Mutating a minibinder against a Sulfurihydrogenibium Tobe domain protein

The target was a Tobe domain protein from Sulfurihydrogenibium, with this sequence: MNRVFGKIIKIDYKDNFSVVEVNTKLGNLFAIVLEAPETAGYLKEMKSVNLMFNPTELLIFKIKDKNLLNMFDCEIIKVEKGKLLSNILLEKDGIKLESLVLTRQVDRYDLKIGDKVFCHIKPASIFFEVV

The starting design was a 94-residue minibinder: MAEILKKVFDDTKDPDDLFDNFEKGVKKATGIDMDSFLTDDSREIIKKQLIRFSKNYQRVKAEGDEKLEEIVLTLYGRILGIMVLSNYLKSLIN

Predicted starting complex, target first:
Amino acid sequence: MNRVFGKIIKIDYKDNFSVVEVNTKLGNLFAIVLEAPETAGYLKEMKSVNLMFNPTELLIFKIKDKNLLNMFDCEIIKVEKGKLLSNILLEKDGIKLESLVLTRQVDRYDLKIGDKVFCHIKPASIFFEVV
Amino acid sequence: MAEILKKVFDDTKDPDDLFDNFEKGVKKATGIDMDSFLTDDSREIIKKQLIRFSKNYQRVKAEGDEKLEEIVLTLYGRILGIMVLSNYLKSLIN
Repeated sequence: MNRVFGKIIKIDYKDNFSVVEVNTKLGNLFAIVLEAPETAGYLKEMKSVNLMFNPTELLIFKIKDKNLLNMFDCEIIKVEKGKLLSNILLEKDGIKLESLVLTRQVDRYDLKIGDKVFCHIKPASIFFEVV
Repeated sequence: MAEILKKVFDDTKDPDDLFDNFEKGVKKATGIDMDSFLTDDSREIIKKQLIRFSKNYQRVKAEGDEKLEEIVLTLYGRILGIMVLSNYLKSLIN
């Protein structure tokens, strides 16, 4: 499980859903929640949260796409290679992240320790842990 | 997953029982025994999220918006389902 500390800096909401912008060491990340500031006390500017997302939801790109939100650079620090599935450990500024990929992707794109890559996470794949 | 959650949220009175009822519901519906592959960290995360998700689900249900109720259950079902799947798939690497 990936866990990234941040502070809420903006909340845009309509009815019972919110788009939450969070300042983190990975950059400003966007998440979608089915809660509103009126009914969820943690949904306030300057509140601290952990952004949670599963290793299956973290994508790895060799090239940055400037048209995607939630994209940030990382370095591959470990490759735990299995027969069909591989776990990629990444690091940025002391934050460790995991990405679960097909071993075929590791082989086809030569994903290895020391590679500087771009990570992406969809806003809908993020959930919060209230600090 | 959404149907499992609806039953768990509707039938569980004590928030401290949500995780055990969720685990039983998943095993009954799918045959999957989550205890065989969940990490302690993931277990605690799921337990905390079930409490938060139940509170928001009960609020939405009480407001009578059936469409929003279905969407909330679908979203929470996806989040929890992906977490269970991710733990299972990671357990297969080694």

All structures and binding effects described here were computed, and none was measured.

The first mutant combined Leu68→Phe and Lys90→Arg, both in the binder's fourth helix, and ranked about level with the start. Phe68 kept the leucine's contact with target Asn16 and also reached Leu34. Lys90 had formed a salt bridge with target Glu98, whereas the arginine paired with Glu80 and lay against Asn87. These new contacts brought no net gain, so the starting sequence remained the working design.

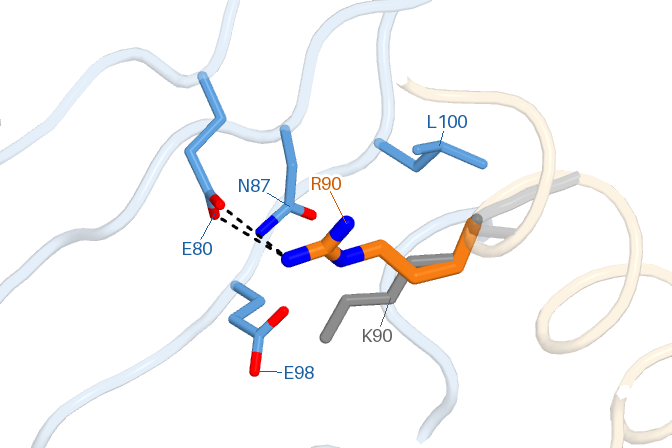
Lys90→Arg, with the old side chain in gray, the new one in orange, and target Glu80, Asn87, Glu98 and Leu100 in blue. These views use one predicted model apiece and draw its polar contacts as dashes; the text counts only contacts that most of the models share.

Asp41→Asn in the third helix and Met83→Phe in the fourth were together computed to be unfavorable. Asp41 had made a salt bridge with target Arg3, which the neutral amide only grazed. Phe83 stayed against target Met1 and Phe127 but lost the methionine's contact with Asn54. The missing charge or the bulkier ring could have been responsible, and neither mutation was kept.

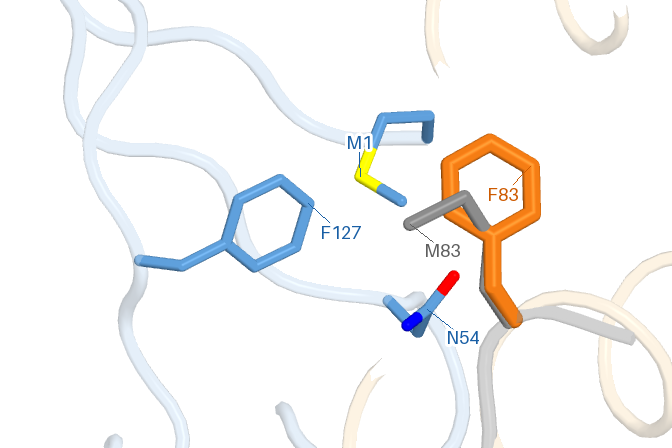
Met83→Phe beside target Met1, Asn54 and Phe127.

With Lys90→His and Ile93→Gln, predicted affinity decreased. His90 rested against target Pro55, giving up the salt bridge to Glu98. Ile93, in the binder's terminal loop, had nestled among target Leu85, Ser86, Asn87 and Leu100; glutamine instead hydrogen-bonded to the backbone of Glu80. Binder Arg52 gained some packing against target Tyr42, but this apparently did not repay the loss of an ion pair and a hydrophobic contact patch.

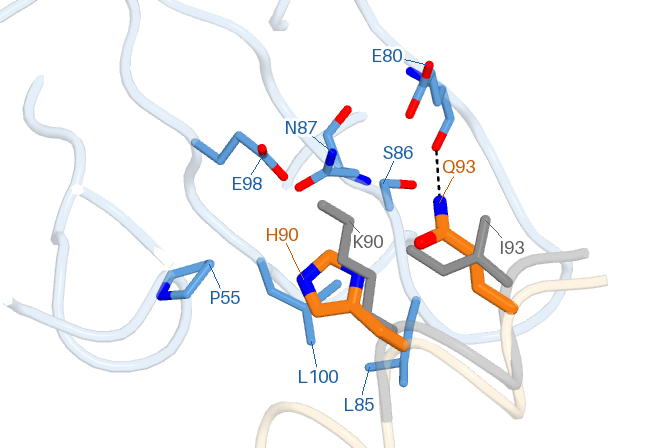
Ile93→Gln and Lys90→His, with target Pro55, Glu80, Leu85, Glu98 and Leu100.

Pairing Leu68→Ile with Met83→Phe gave a mutant that ranked lower than the working design. Ile68 touched target Asn16 just as leucine had, and Phe83 again met target Met1 and Phe127 without Asn54. Since both mutants containing Phe83 had fallen, the ring was the likelier culprit, perhaps because it was too large or rigid for this site, although it was never tested alone.

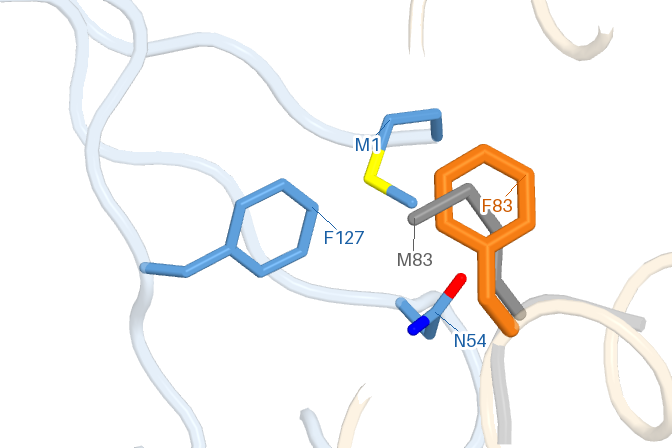
Met83→Phe and the surrounding target residues Met1, Asn54 and Phe127.

Ile45→Val in the third helix and Ile82→Met in the fourth were predicted to be harmless, but offered no advantage and were not kept. The shorter valine retained target Met52 and Phe127 while losing Met1. Ile82 had leaned on target Asn54 and Glu57, and methionine only brushed these and Thr56. Some of the packing at both positions therefore seemed dispensable.

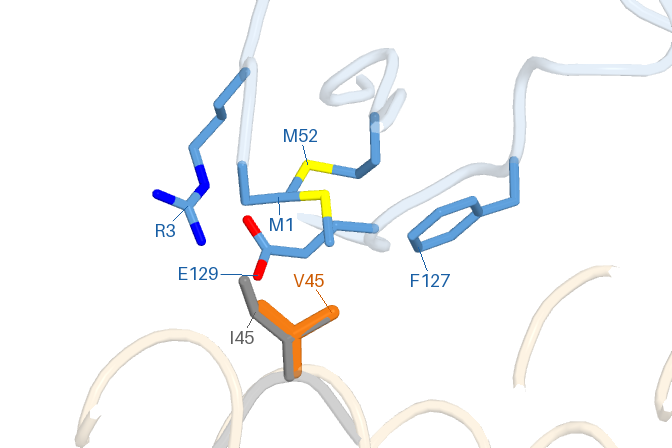
Ile45→Val among target Met1, Arg3, Met52, Phe127 and Glu129.

The combination of Gln49→Tyr and Ile93→Leu was predicted to be harmful. In the third helix, Tyr49 preserved the glutamine's contact with target Phe127 and its hydrogen bond to the Phe128 backbone, adding packing against Phe128 and a bond to the Glu129 backbone. Binder Lys48 also paired with target Glu129. However, binder Asp41 lost target Arg3, and binder Ile45 lost target Met52 and Phe127, suggesting that the ring displaced its neighbors. Leu93, meanwhile, no longer reached target Leu100.

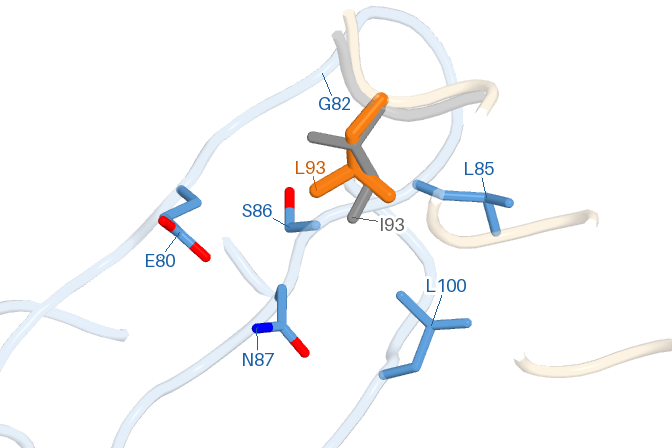
Ile93→Leu near target Leu85, Ser86, Asn87 and Leu100.

Arg59→Lys with Leu89→Asp ranked far lower than the working design. Arg59, in the third helix, had hydrogen-bonded to target Asn16 and touched Thr39, while Leu89, in the fourth, had sat against target Leu85 and Leu100. The mutant could not be placed reliably on the target, so its contacts were unknown. Forcing a carboxylate against two leucines seemed a more probable cause than exchanging one basic residue for another, because burying a charge without a partner is costly.

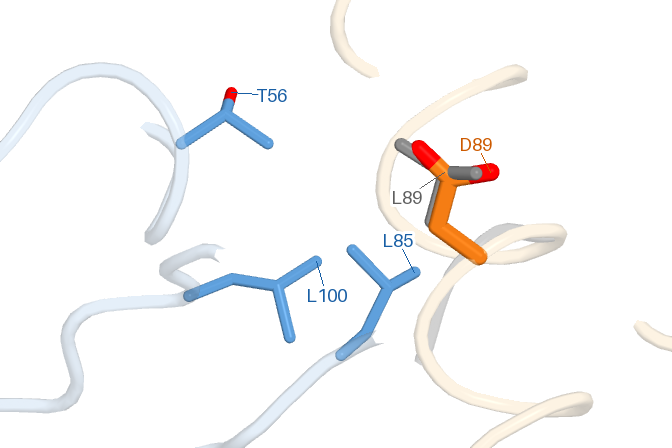
Leu89→Asp, shown with target Thr56, Leu85 and Leu100.

Predicted affinity decreased when Asn56→Tyr was combined with Leu89→Ser. Tyr56, in the third helix, kept the hydrogen bond to the backbone of target Leu34 and added packing against Leu34 and Glu35. Nearby, binder Arg59 moved its hydrogen bond from target Asn16 to the Thr39 backbone, and binder Val72 lost target Leu34. The small, polar Ser89 scarcely reached target Leu85 and Leu100. That again suggested a need for hydrophobic bulk at 89, though the shifts around the tyrosine may have contributed.

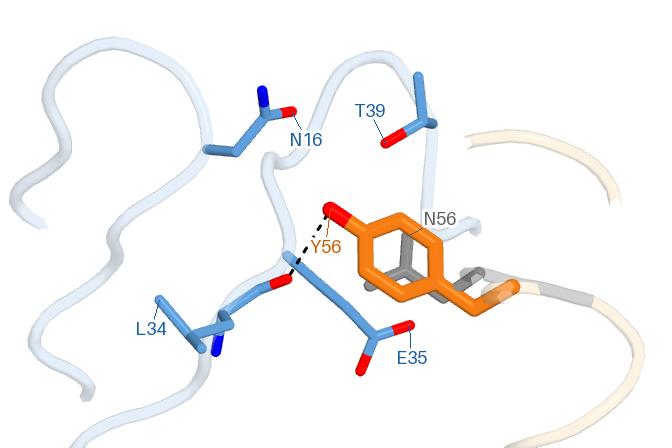
Asn56→Tyr alongside target Asn16, Leu34, Glu35 and Thr39.

The next pair, Asp41→Gln and Ile93→Tyr, was computed to be unfavorable. Gln41 made only glancing contact with target Arg3 in place of the salt bridge. Tyr93 hydrogen-bonded to target Glu80 and stayed against Leu85 and Asn87, but lost Ser86 and Leu100. A new salt bridge between binder Arg78 and target Glu57 evidently did not make up for these losses.

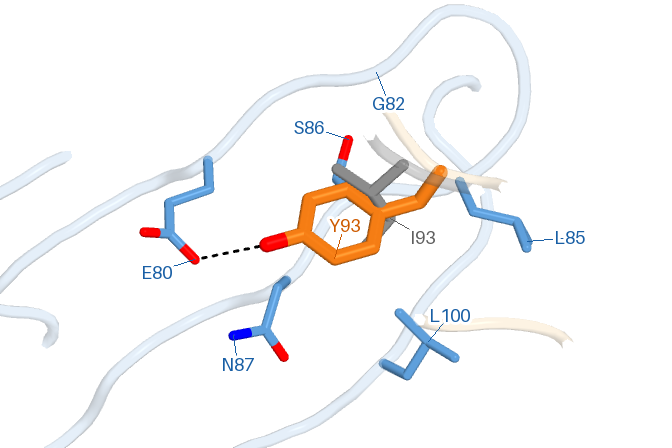
Ile93→Tyr with target Glu80, Leu85, Ser86, Asn87 and Leu100.

A mutant carrying Ile82→Asn and Ile93→Asn ranked lower. Asn82 had little contact left with target Asn54 and Glu57. Asn93 touched target Leu85 and hydrogen-bonded to its backbone, but abandoned the rest of the isoleucine's site. Because looser packing at 82 had been tolerated earlier, the change at 93 was the more plausible cause.

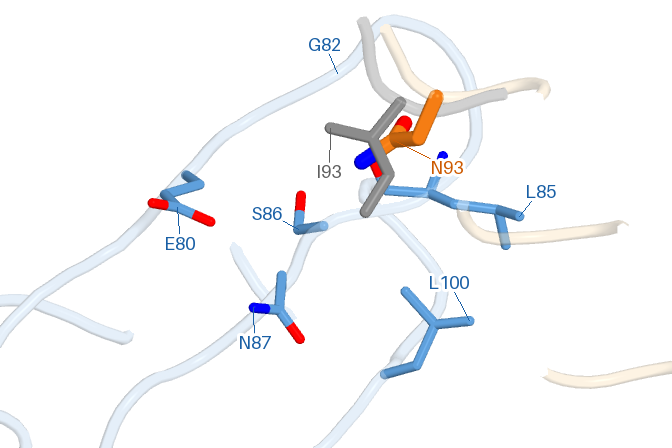
Ile93→Asn next to target Leu85, Ser86, Asn87 and Leu100.

With Leu75→His and Met83→Ile, both in the fourth helix, predicted affinity increased, and this mutant became the working design. His75 lay against target Leu34 as leucine had. Ile83 kept target Met1 and Phe127 and lost Asn54, just as phenylalanine had done, so the contacts alone did not explain the gain. A compact, branched side chain may have fitted better than flexible methionine or a large ring, but the histidine's share could not be separated.

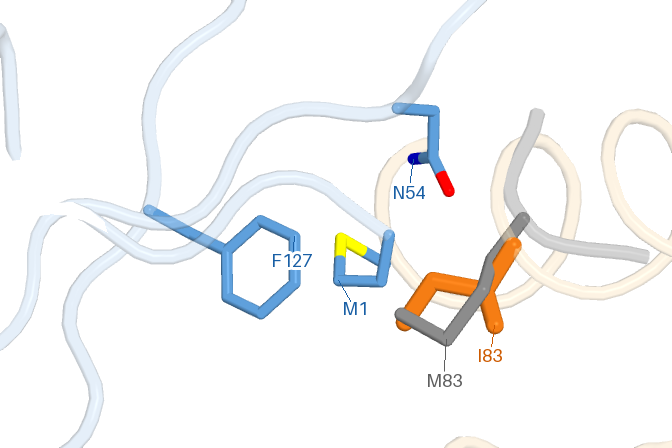
Met83→Ile beside target Met1, Asn54 and Phe127.

On this new background, Arg52→Met and His75→Asn were together predicted to be harmless. Arg52, in the third helix, had formed a salt bridge with target Glu35 and hydrogen bonds with Tyr42 and the Phe128 backbone. Methionine lost all of these and merely skimmed target Glu35, Tyr42 and Val130, while Asn75 maintained the contact with target Leu34. The arginine's network may have been worth less than it looked, since polar groups must shed water to pair. The working design stayed as it was.

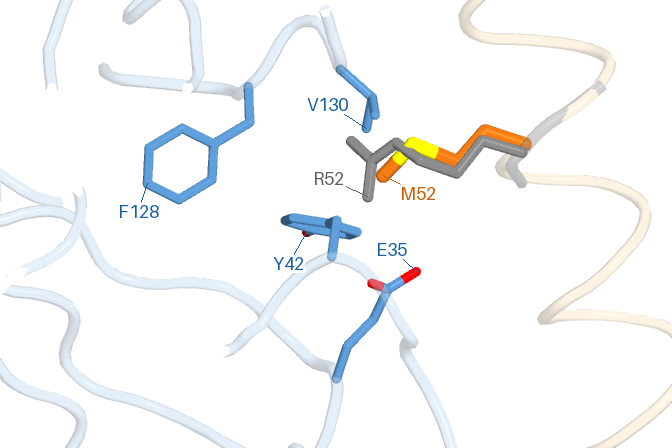
Arg52→Met among target Glu35, Tyr42, Phe128 and Val130.

Pro15→Ile with Ile82→Gln left the ranking essentially unchanged and was not adopted. Position 15, in the binder's second helix, had no persistent contact with the target as either residue. Gln82 largely withdrew from target Asn54 and Glu57, further evidence that the isoleucine's packing there contributed little.

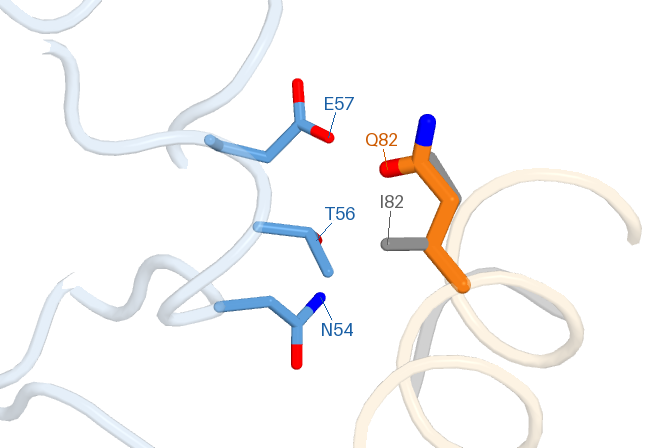
Ile82→Gln near target Asn54, Thr56 and Glu57.

Asp41→Glu and His75→Phe were jointly predicted to be helpful, and both joined Ile83 in the working design. Their partners did not change: Glu41 kept the salt bridge with target Arg3, and Phe75 stayed against target Leu34. The longer acid may have reached the arginine more comfortably, and a nonpolar ring may have suited the leucine better than an imidazole did. Either or both could have supplied the gain.

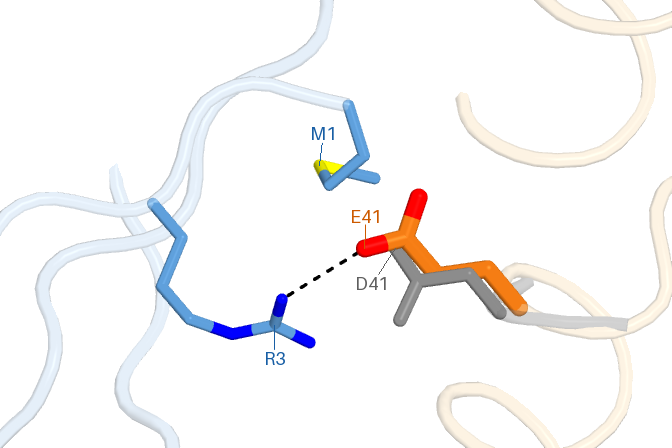
Asp41→Glu with target Met1 and Arg3.

Tyr76→Trp together with Ile83→Ser ranked lower than the updated working design. In the fourth helix, Trp76 made fuller contact with target Leu34, which tyrosine had hardly reached. Ser83 traded packing against target Met1 and Phe127 for a hydrogen bond to Asn54, and binder Arg78 came close to the likewise positive target Lys122. Losing the hydrophobic contact at 83 was a reasonable explanation, although the tryptophan could not be excluded.

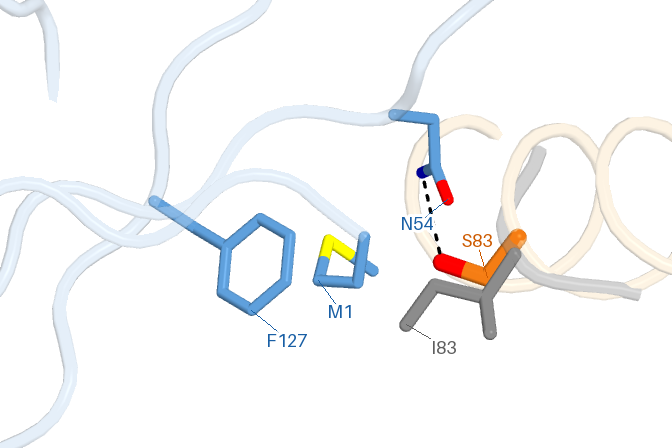
Ile83→Ser alongside target Met1, Asn54 and Phe127.

The mutations Arg52→Asn and Arg59→Gln were computed to be unfavorable as a pair. Asn52 lost the salt bridge to target Glu35 and the hydrogen bond to Tyr42, with no lasting contact in their place. Gln59 kept only a trace of the arginine's contact with target Thr39, and binder Arg78 again approached target Lys122. As methionine had been tolerated at 52, the cost may have come from position 59, from the shortness of asparagine, or from removing both positive charges at once.

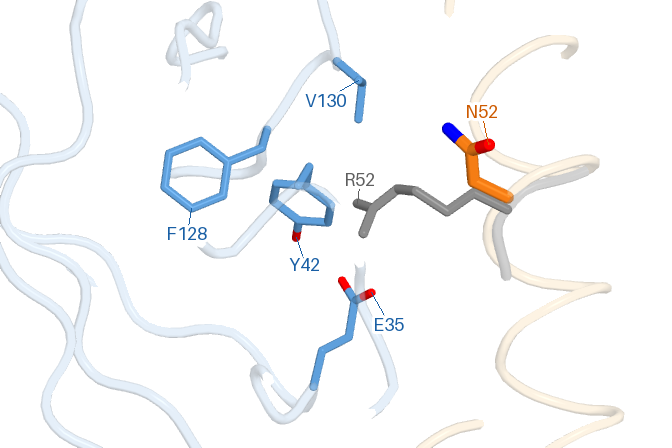
Arg52→Asn, shown with target Glu35, Tyr42, Phe128 and Val130.

Predicted affinity decreased with Phe75→Met and Lys90→Arg. Met75 still touched target Leu34, and Arg90 retained the salt bridge to target Glu98 while adding one to Glu80 and a contact with Asn87. Nothing in these contacts accounted for the drop. Arg90 had been part of a neutral mutant earlier, which pointed tentatively to the loss of the phenyl ring at 75.

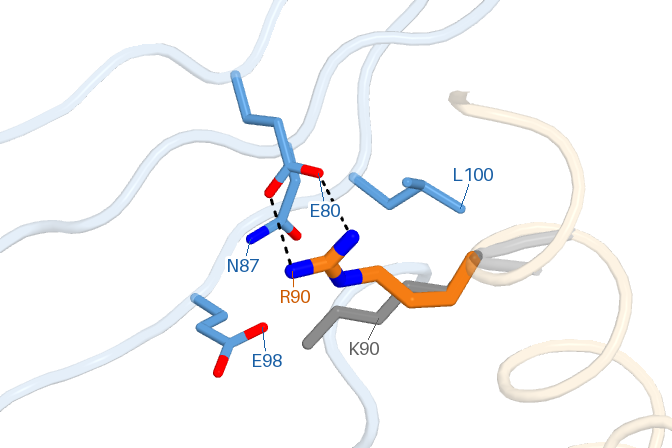
Lys90→Arg among target Glu80, Asn87, Glu98 and Leu100.

Ile45→Val with Ile83→Val ranked about the same as the working design and was not carried forward. Val45 held target Phe127 but lost Met1 and Met52, while Val83 preserved the isoleucine's contacts with target Met1 and Phe127. Binder Asn56 regained its hydrogen bond to the backbone of target Leu34. Binder Arg78 neared target Lys122 here too, so that approach alone was unlikely to explain the earlier declines.

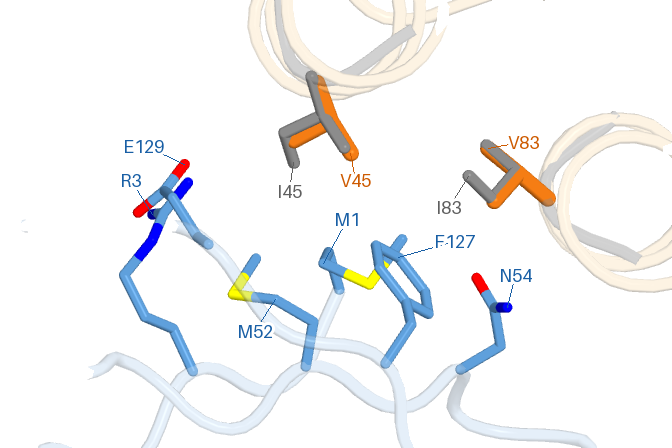
Ile45→Val and Ile83→Val with target Met1, Met52, Asn54 and Phe127.

The best design overall carried Asp41→Glu, Leu75→Phe and Met83→Ile. It ranked far higher than the start, and its interface was predicted with confidence.

Its sequence was: MAEILKKVFDDTKDPDDLFDNFEKGVKKATGIDMDSFLTDESREIIKKQLIRFSKNYQRVKAEGDEKLEEIVLTFYGRILGIIVLSNYLKSLIN

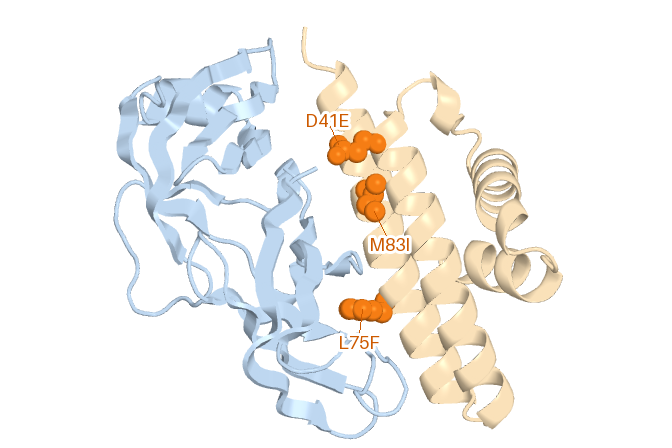
The final complex, with the target in pale blue, the binder in pale orange, and binder Glu41, Phe75 and Ile83 as orange spheres.

Taken together, the predictions favored a binder whose third and fourth helices covered the target's hydrophobic patches, though every mutation was paired and single-position preferences remained inferences. Target Phe127 was surrounded by binder Ile45, Gln49, Ile79 and Ile83, with Gln49 also bonding to the backbone of target Phe128. Compact branched side chains suited binder positions 45 and 83, whereas mutants with phenylalanine or serine at 83, or tyrosine at 49, ranked lower. At target Leu85 and Leu100, the predictions favored binder Leu89 and Ile93. Every mutant that replaced either fell, even with leucine at 93, and the one with aspartate at 89 fell furthest. Against target Leu34, binder position 75 accepted several residues, with phenylalanine in the best combination.

Among the polar contacts, the predictions favored an acid at binder position 41 facing target Arg3, with glutamate in the best design, and disfavored neutral amides there. They gave no reason to replace binder Arg59 near target Thr39 or binder Lys90 opposite target Glu98, while binder positions 52 and 82 tolerated some loss of contact. The recurring exchange to avoid was giving up hydrophobic packing at 83 or 93 for a new hydrogen bond.